# Side-chain changes in a minibinder against glycine cleavage system H protein

The target is glycine cleavage system H protein from Bacillota.

Target sequence: MSQVFACEFPDHLWFDVERDVWIECLPSGTLRIGMTDPAQTRAGKILHVRGRPGKAVKAGKNVATIESAKWVGPFPAPVDGTVVRVNEIVLRDPNMINRDPYGEGWVAELQPGGEWLSPHLIKGADVAAIYREKLQEEGITCMRCAPIEETMSDSDDAL

Starting binder sequence: MTFASKAEVNREAVRLTRETHRIVRTGGLSEGEAEAALDRWFDTLSALWSEHPHLVPKPDPDLV

Co-folded model of the target and the binder:
């Protein structure tokens, strides 16, 4: 597993660095996609997610609308495909994106229409050098934004 | 609508999001009406970002 400034980049995943989206190709050929460790760190605590299953999208188009405390923006498709699922865990508990971005925090699954690998995708084993420069310029060190109750226990002890 | 910066696009996205939250939380909507409001939220923001592709901010709008 490659790491840069506490940000993790699993070796077996593909990365769209420009859009900050990772891809896992499942055994079925379906593509599981989610926010990278830097992306969830920059967004802060994710509060709401809404997607539209069944939609055909081109690379760059919106798959799911993401609201965090600091930002409202698109979660874009890294490749062309049809959105076949949006993660029910993330819909009910959006902070899972922050806690486990590469595991239970996946956002959607795409069915590609054909060959989906292209030169803009970089394998996780090779992506660290590209992210090192980018994260250093942005001043990003990855973190996992905790649920409000962890921070509230510090403030609520006087009760 | 005309936008000059990523910050302006994010402010409009936040405004639309607050309006949707207000409608869903305080509107007394049926389940179907709430779902339609959320779908409208998705569609409206998707159109906004598609119309201004070079002005869509990355996460962390305080930097834009």
């Amino acid at each position: 597993m490659s790491q840069v400034f506490a940000c993790e980049f699993p070796d077996h995943l593909w990365f769209d660095v420009e859009r900050d989206v990772w891809i896992e190709c499942l055994p079925s050929g379906t593509l599981r996609i989610g926010m990278t460790d830097p992306a969830q760190t920059r967004a802060g605590k994710i509060l709401h997610v809404r997607g539209r299953p069944g939609k055909a999208v081109k690379a760059g188009k919106n798959v799911a609308t993401i609201e965090s405390a600091k930002w409202v923006g698109p979660f874009p498709a890294p490749v062309d495909g049809t959105v076949v699922r949006v993660n029910e865990i993330v819909l009910r508990d959006p902070n899972m994106i922050n806690r486990d971005p590469y595991g239970e925090g996946w956002v959607a699954e795409l069915q590609p229409g054909g060959e989906w690998l292209s030169p803009h995708l970089i394998k996780g084993a090779d992506v660290a050098a590209i992210y090192r420069e980018k994260l250093q310029e942005e001043g990003i060190t990855c973190m996992r934004c905790a649920p409000i109750e962890e921070t509230m226990s510090d403030s609520d002890d006087a009760l | 609508m005309t936008f000059a910066s990523k910050a302006e696009v994010n402010r409009e996205a936040v405004r639309l999001t607050r309006e949707t939250h207000r409608i869903v939380r305080t509107g007394g909507l049926s389940e179907g009406e709430a779902e339609a409001a959320l779908d409208r939220w998705f569609d409206t923001l998707s159109a906004l970002w598609s119309e201004h592709p070079h002005l869509v901010p990355k996460p962390d709008p305080d930097l834009v």

Every structure and binding outcome described here is computed, and none comes from a measurement.

## Variant 1: p.Pro59Tyr and p.Asp60Tyr

Together, p.Pro59Tyr and p.Asp60Tyr leave the predicted complex about as stable as that of the baseline, the best design so far and initially the starting binder. In the binder's C-terminal loop, Pro59 rests against target Arg42, Ala43 and Trp71. Tyr59 instead meets target Ala39 and Arg42 and hydrogen-bonds to target Asp20, which also pairs with binder Lys58. Binder position 60, previously marginal, now leans on target Lys70. The new contacts bring no net gain, and neither change is kept.

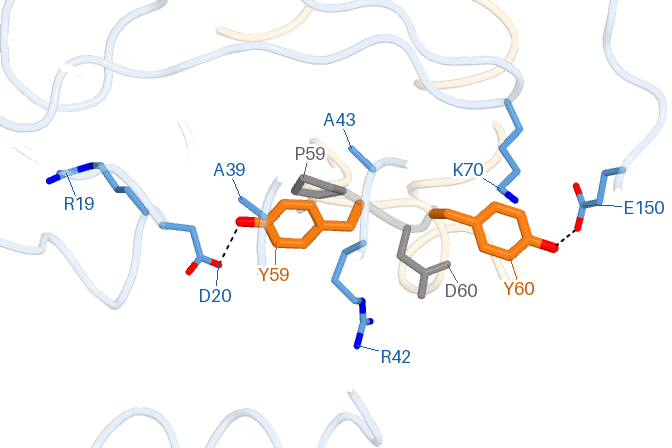
Changes p.Pro59Tyr and p.Asp60Tyr, with old side chains in gray, new ones in orange, and target residues including Asp20, Arg42 and Lys70 in blue. Only one of the repeated predictions is pictured each time, with dashes for its possible hydrogen bonds; the discussion ignores those that don't recur across predictions.

## Variant 2: p.Phe42Asn and p.Ser50Asp

With p.Phe42Asn and p.Ser50Asp, predicted recognition of the target is essentially intact. Phe42, in binder helix 2, covers target residues Arg50 to Arg52 and Asn62 to Ala64. Asparagine trades much of this coverage for hydrogen bonds to target Thr65 and the backbone of target Arg50 and Gly51. Binder Asp50 gains a salt bridge to target Lys61, while binder Asp39 loses one to target Arg52. Gains and losses may cancel, and the baseline stands.

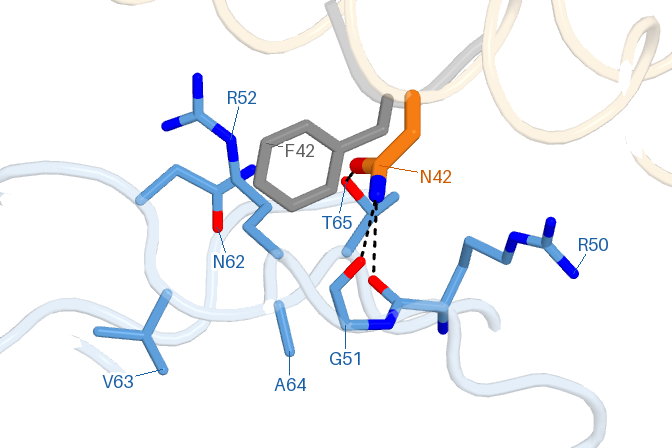
Change p.Phe42Asn beside target Arg50, Gly51, Arg52 and Thr65.

## Variant 3: p.Glu35Tyr and p.Pro59Leu

Applied together, p.Glu35Tyr and p.Pro59Leu are predicted to be highly detrimental to binding. Glu35 in binder helix 2 holds target Arg50 through a salt bridge and a backbone hydrogen bond, whereas tyrosine finds no lasting partner. Binder Leu59 stays against target Ala43 and Trp71, exchanging Arg42 for Ile66. The lost charge pair is a plausible cause, although the two changes are not separated. Both are discarded.

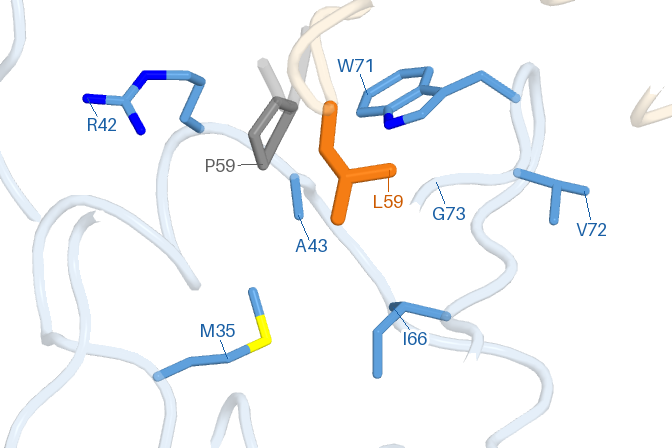
Change p.Pro59Leu beside target Arg42, Ala43, Ile66 and Trp71.

## Variant 4: p.Leu45Ile

For the binder carrying p.Leu45Ile, modelled association is disfavored relative to the baseline. Leu45 in binder helix 2 only grazes target Thr65 and Val72. Isoleucine engages that threonine more fully and binder Trp41 reaches target His48, but binder Thr17 loses target Glu67. Branching close to the backbone may suit this helix poorly and shift its neighbors. Leucine stays.

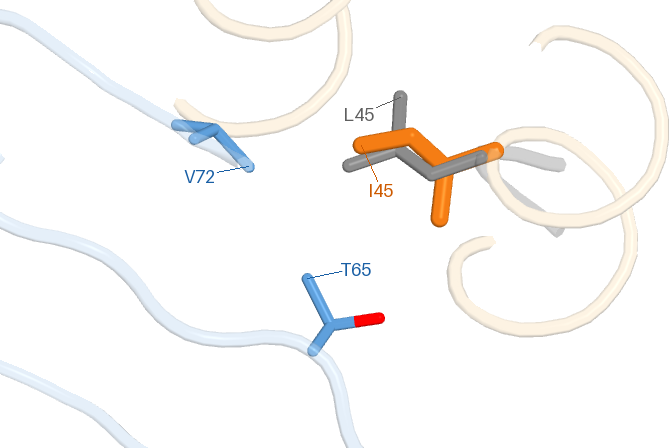
Change p.Leu45Ile with target Thr65 and Val72.

## Variant 5: p.Trp41Arg

Introducing p.Trp41Arg gives roughly steady predicted binding. The tryptophan in binder helix 2 lies against target Arg50, Thr65 and Glu67, while arginine merely brushes target His48 and Arg50. Binder Val14 gains contact with target Val72, which may compensate. The large ring appears dispensable, but the change is not adopted.

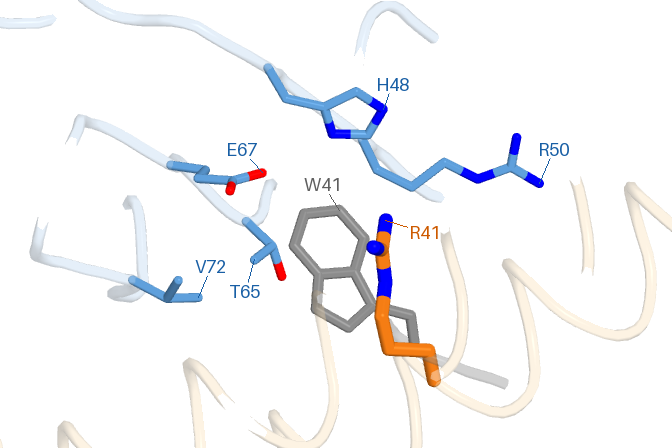
Change p.Trp41Arg near target His48, Arg50, Thr65 and Glu67.

## Variant 6: p.Ala13Glu

The p.Ala13Glu variant is predicted to be a much weaker binder than the baseline. Ala13 in binder helix 1 sits against target Val72. Glutamate keeps this contact, but hydrogen bonds disappear between binder Asn10 and the target Val72 backbone, and between the binder Pro57 backbone and target Trp71. A longer, charged side chain probably fits badly against the nonpolar valine. Alanine is retained.

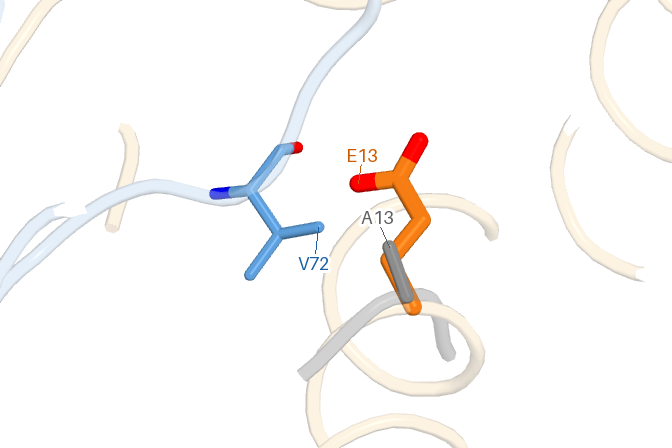
Change p.Ala13Glu with target Val72.

## Variant 7: p.Asp60Asn

The p.Asp60Asn change leaves the computed stability of the complex about the same. The binder's loop aspartate only skims target Arg42, Lys70 and Trp71. Its neutral counterpart settles against target Arg42 and hydrogen-bonds to that residue's backbone, perhaps just replacing a bond to water. The baseline is unchanged.

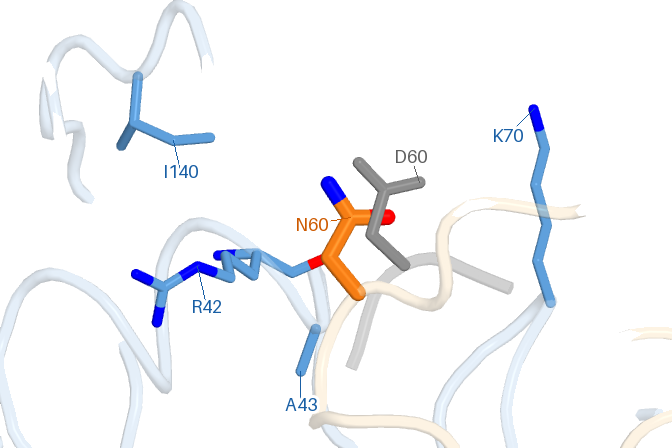
Change p.Asp60Asn near target Arg42, Ala43 and Lys70.

## Variant 8: p.Ala13Arg

In the p.Ala13Arg variant, predicted recognition is far poorer. Arginine still touches target Val72, but binder Asn10 again loses its hydrogen bond there, and binder Thr17 and His21 lose their packing against target Glu67 and His48, respectively. Since either charge is costly, this site probably lacks room for a long polar side chain. Alanine again stays.

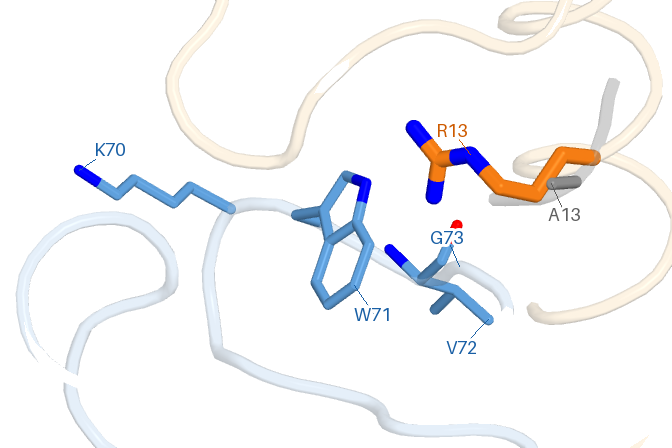
Change p.Ala13Arg beside target Lys70, Trp71, Val72 and Gly73.

## Variant 9: p.Ser46Ala and p.Asp60Phe

The combination of p.Ser46Ala and p.Asp60Phe is predicted to be detrimental to binding. Alanine removes the hydroxyl through which Ser46, in binder helix 2, hydrogen-bonds to target Asn62. Binder Phe60 gains contact with target Arg42, Glu138 and Ile140, a partly charged setting for a nonpolar ring. Either change could be responsible, and neither is kept.

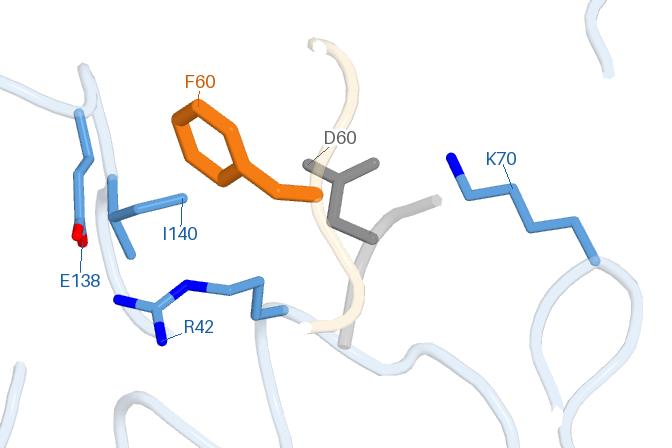
Change p.Asp60Phe among target Arg42, Lys70, Glu138 and Ile140.

## Variant 10: p.Ser50Asp

With p.Ser50Asp alone, modelled association is favored over the baseline. The serine in binder helix 2 hardly reaches target Lys61, whereas the negatively charged aspartate forms a salt bridge with it, at no cost to other contacts. This suggests that p.Phe42Asn offsets the same benefit in variant 2. The binder with p.Ser50Asp becomes the baseline.

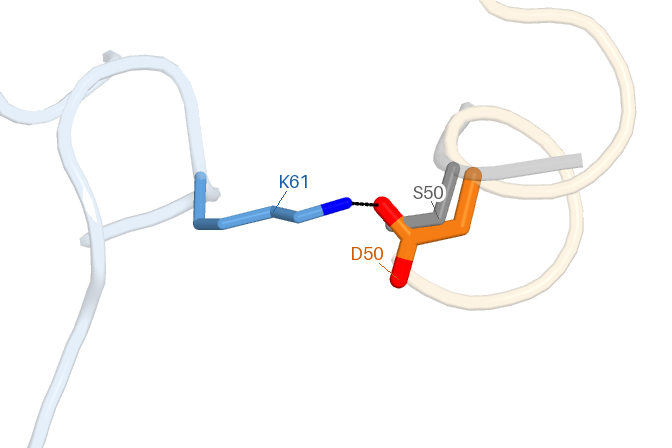
Change p.Ser50Asp with target Lys61.

## Variant 11: p.Phe42Leu

Introducing p.Phe42Leu gives looser predicted binding. Leucine preserves the contacts of binder Phe42 with target Arg50, Gly51, Arg52 and Ala64, but falls short of target Asn62 and Val63. Hydrophobicity alone seems insufficient, with the breadth of the ring needed to span both target segments. Phenylalanine is retained.

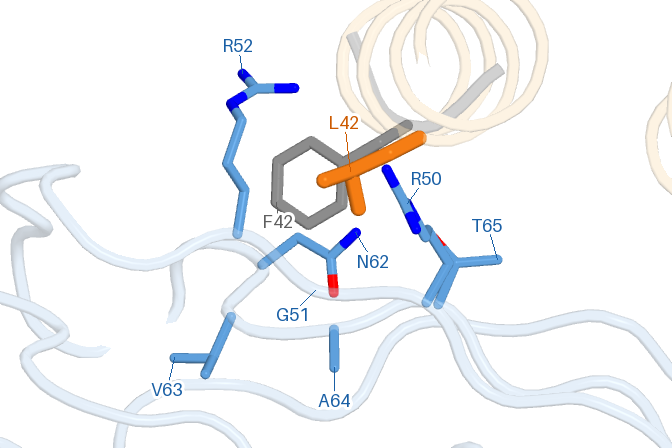
Change p.Phe42Leu beside target Arg50, Arg52, Asn62 and Val63.

## Variant 12: p.Val56Leu

Set against the baseline, the p.Val56Leu variant is a weaker predicted binder. Val56 in the binder's loop nestles against target Pro74, while leucine, though larger, makes no persistent target contact. The fit probably depends on valine's compact shape, and valine stays.

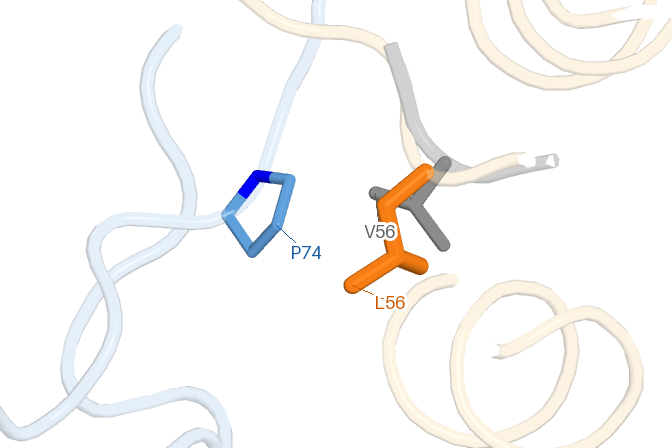
Change p.Val56Leu with target Pro74.

## Variant 13: p.Asn10Trp and p.Trp49Val

Together, p.Asn10Trp and p.Trp49Val greatly destabilize the modelled complex. In binder helix 1, Asn10 hydrogen-bonds to the backbone of target Lys70 and Val72, whereas tryptophan only lies against target Trp71 and Val72. In binder helix 2, Trp49 spreads over target Asn62, Thr65, Val72, Gly73 and Pro74, of which valine keeps only the proline. Binder Ala13 and Val56 also lose contacts, although binder Leu45 gains some. Both changes plausibly contribute, and both are dropped.

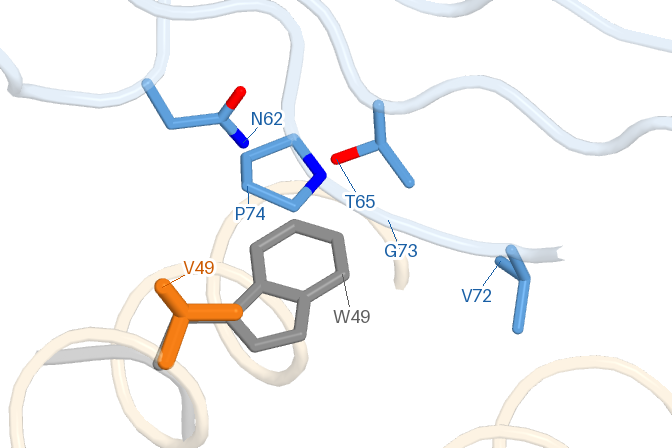
Change p.Trp49Val among target Asn62, Thr65, Val72, Gly73 and Pro74.

## Variant 14: p.Pro59Phe

In the p.Pro59Phe variant, predicted recognition is poorer. The ring keeps target Trp71 and exchanges target Arg42 and Ala43 for Asp20, Met35, Ala39, Phe75 and Pro76. However, binder Pro57 and Lys58 lose their hydrogen bonds to target Trp71 and Glu18, respectively. Accommodating this ring may displace the binder's loop at a cost that outweighs the wider contact. The change is not kept.

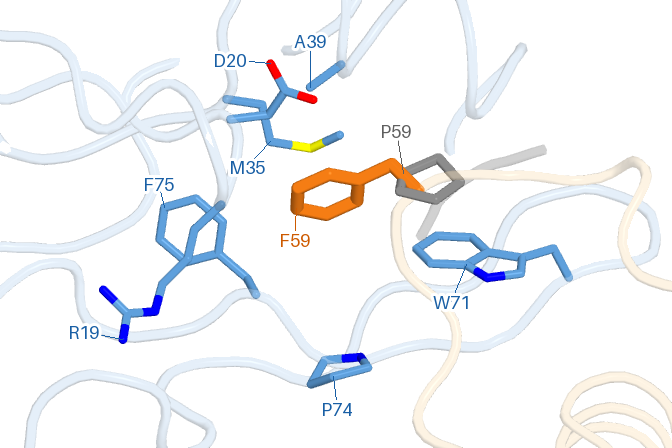
Change p.Pro59Phe near target Asp20, Met35, Trp71 and Phe75.

## Variant 15: p.Asp39Arg

Applied to this binder, p.Asp39Arg is predicted to impair binding. Asp39 in binder helix 2 forms a salt bridge with target Arg50 and touches target Arg52. Arginine removes the bridge and puts a positive charge beside target Arg52, while binder Glu35 loses its backbone hydrogen bond to target Arg50. This basic patch appears to favor an acidic partner, and aspartate stays.

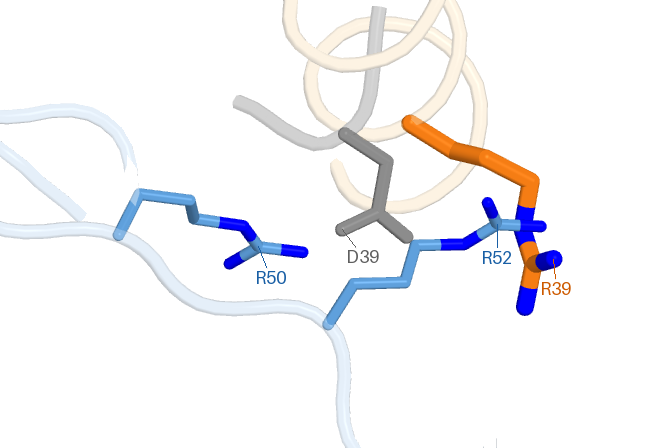
Change p.Asp39Arg with target Arg50 and Arg52.

## Variant 16: p.Val14Phe and p.Leu45Phe

For the binder carrying p.Val14Phe and p.Leu45Phe, computed association is strongly disfavored. Both original residues, one in each binder helix, make only glancing target contact. Phe14 now meets target Lys70, Trp71 and Val72, and Phe45 meets the same valine. Meanwhile, binder Asn10 and Thr17 lose their packing against target Trp71 and Val72, respectively. The added bulk may crowd this surface, though neither ring can be singled out. The baseline stands.

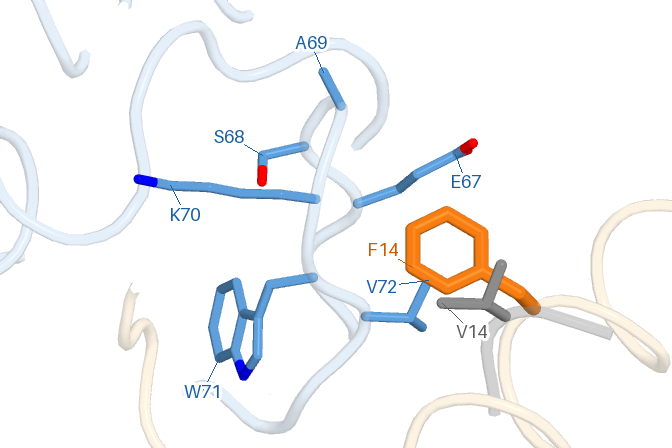
Change p.Val14Phe beside target Lys70, Trp71 and Val72.

## Variant 17: p.Leu38Lys and p.Pro59Tyr

When p.Leu38Lys and p.Pro59Tyr are introduced, predicted binding holds about steady. Lys38 in binder helix 2 keeps leucine's contact with target Arg50 and adds target Leu159. Binder Tyr59 retains proline's partners and adds target Asp20, Met35 and Ala39. The loop's hydrogen bonds survive, which may explain the contrast with p.Pro59Phe, although the lysine could also matter. Neither change is carried forward.

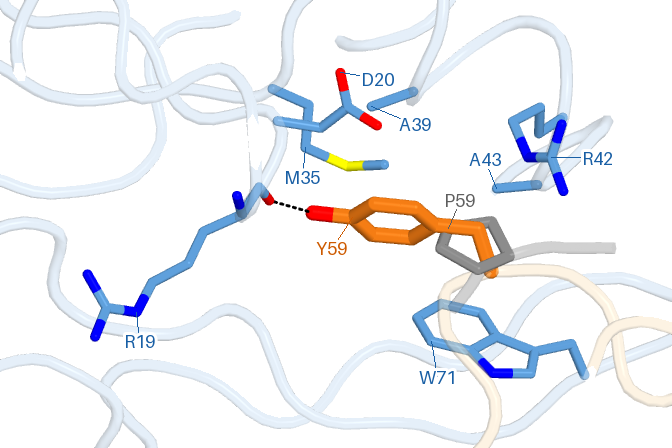
Change p.Pro59Tyr among target Asp20, Met35, Ala39, Arg42 and Trp71.

## Variant 18: p.His21Arg and p.Pro59Gly

The variant with p.His21Arg and p.Pro59Gly is a stronger predicted binder than the baseline. In binder helix 1, arginine replaces histidine's hydrogen bond to target Glu67 with a salt bridge and also reaches target Leu159. Binder Gly59 gives up most of proline's contact, but the loop beyond it engages: binder Asp60 forms a backbone-to-backbone hydrogen bond with target Arg42, and target Lys70 gains packing from binder Pro61 and a salt bridge from binder Asp62. Charge pairing and glycine's flexibility may both help, but their shares are unknown. Both changes enter the baseline.

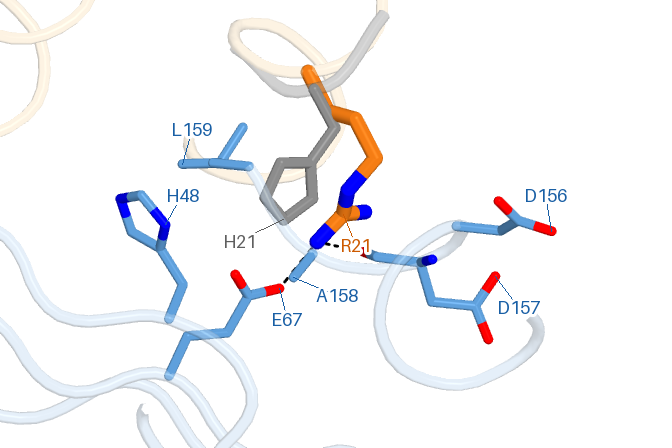
Change p.His21Arg near target His48, Glu67 and Leu159.

## Variant 19: p.Trp41Arg

On this baseline, p.Trp41Arg stabilizes the predicted complex. Binder Trp41 lies against target His48, Arg50, Thr65 and Leu159, whereas arginine hydrogen-bonds to the backbone of Leu159, the last residue of the target chain. Binder helix 1 also gains contacts: its Val14 meets target Val72, its Arg21 meets target His48, and its Arg18 hydrogen-bonds to the target Ala69 backbone. Removing the rigid ring may let that helix settle closer. Since the same change is neutral in variant 5, its benefit appears to depend on the changes adopted in between. It is kept.

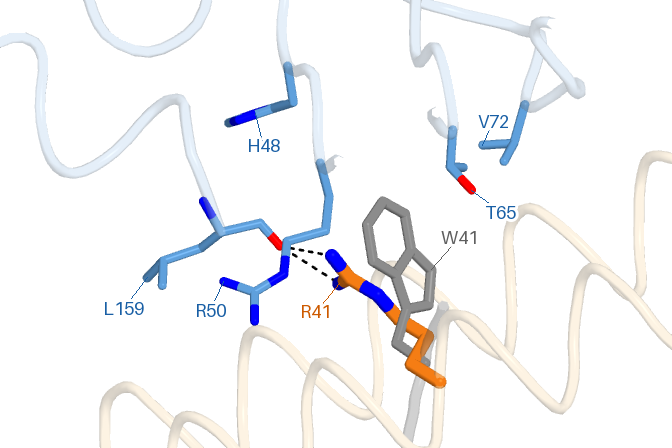
Change p.Trp41Arg near target His48, Arg50, Thr65 and Leu159.

## The binder with p.His21Arg, p.Trp41Arg, p.Ser50Asp and p.Pro59Gly

The best design overall carries these four changes. It is predicted to bind far better than the starting binder, and its interface is modelled with confidence.

Final binder sequence: MTFASKAEVNREAVRLTRETRRIVRTGGLSEGEAEAALDRRFDTLSALWDEHPHLVPKGDPDLV

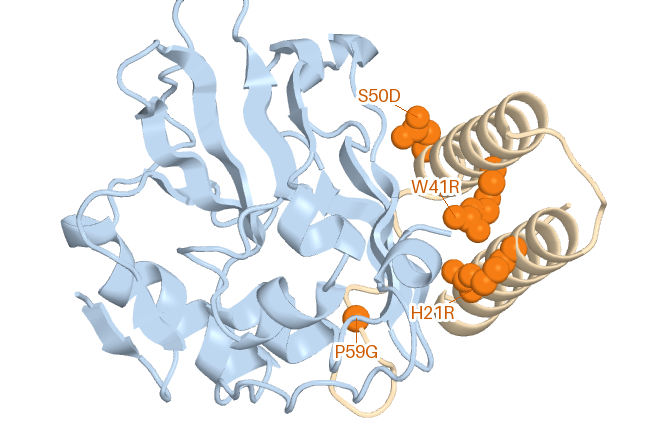
The whole final complex, with the target in pale blue, the binder in pale orange, and side chains that differ from the start as orange spheres.

## What the predictions favor

The predictions favor acidic side chains along binder helix 2, with Glu35, Asp39 and Asp43 facing the target's basic Arg50, Arg52 and Lys55 patch, and binder Asp50 facing target Lys61. Broad aromatic residues at binder positions 42 and 49 cover the adjoining surface, while binder Ser46 hydrogen-bonds to target Asn62. Near target Glu67 and Leu159, arginine is favored at binder positions 21 and 41, at least alongside the other adopted changes.

Around target Trp71 and Val72, the models prefer a close fit built from binder Asn10 as a backbone hydrogen-bonding partner, a small Ala13, and aliphatic Val14 and Leu45. In the binder's loop, they favor a compact Val56 against target Pro74, an intact hydrogen bond from the Pro57 backbone to target Trp71, and Gly59 when paired with binder Arg21.

The predictions argue against long charged residues at binder position 13, a positive charge at 39, a smaller side chain at 42, and simultaneous aromatic rings at 14 and 45. Even conservative replacements at binder positions 45 and 56 carry a predicted cost, and extra contact is best avoided where it displaces existing hydrogen bonds.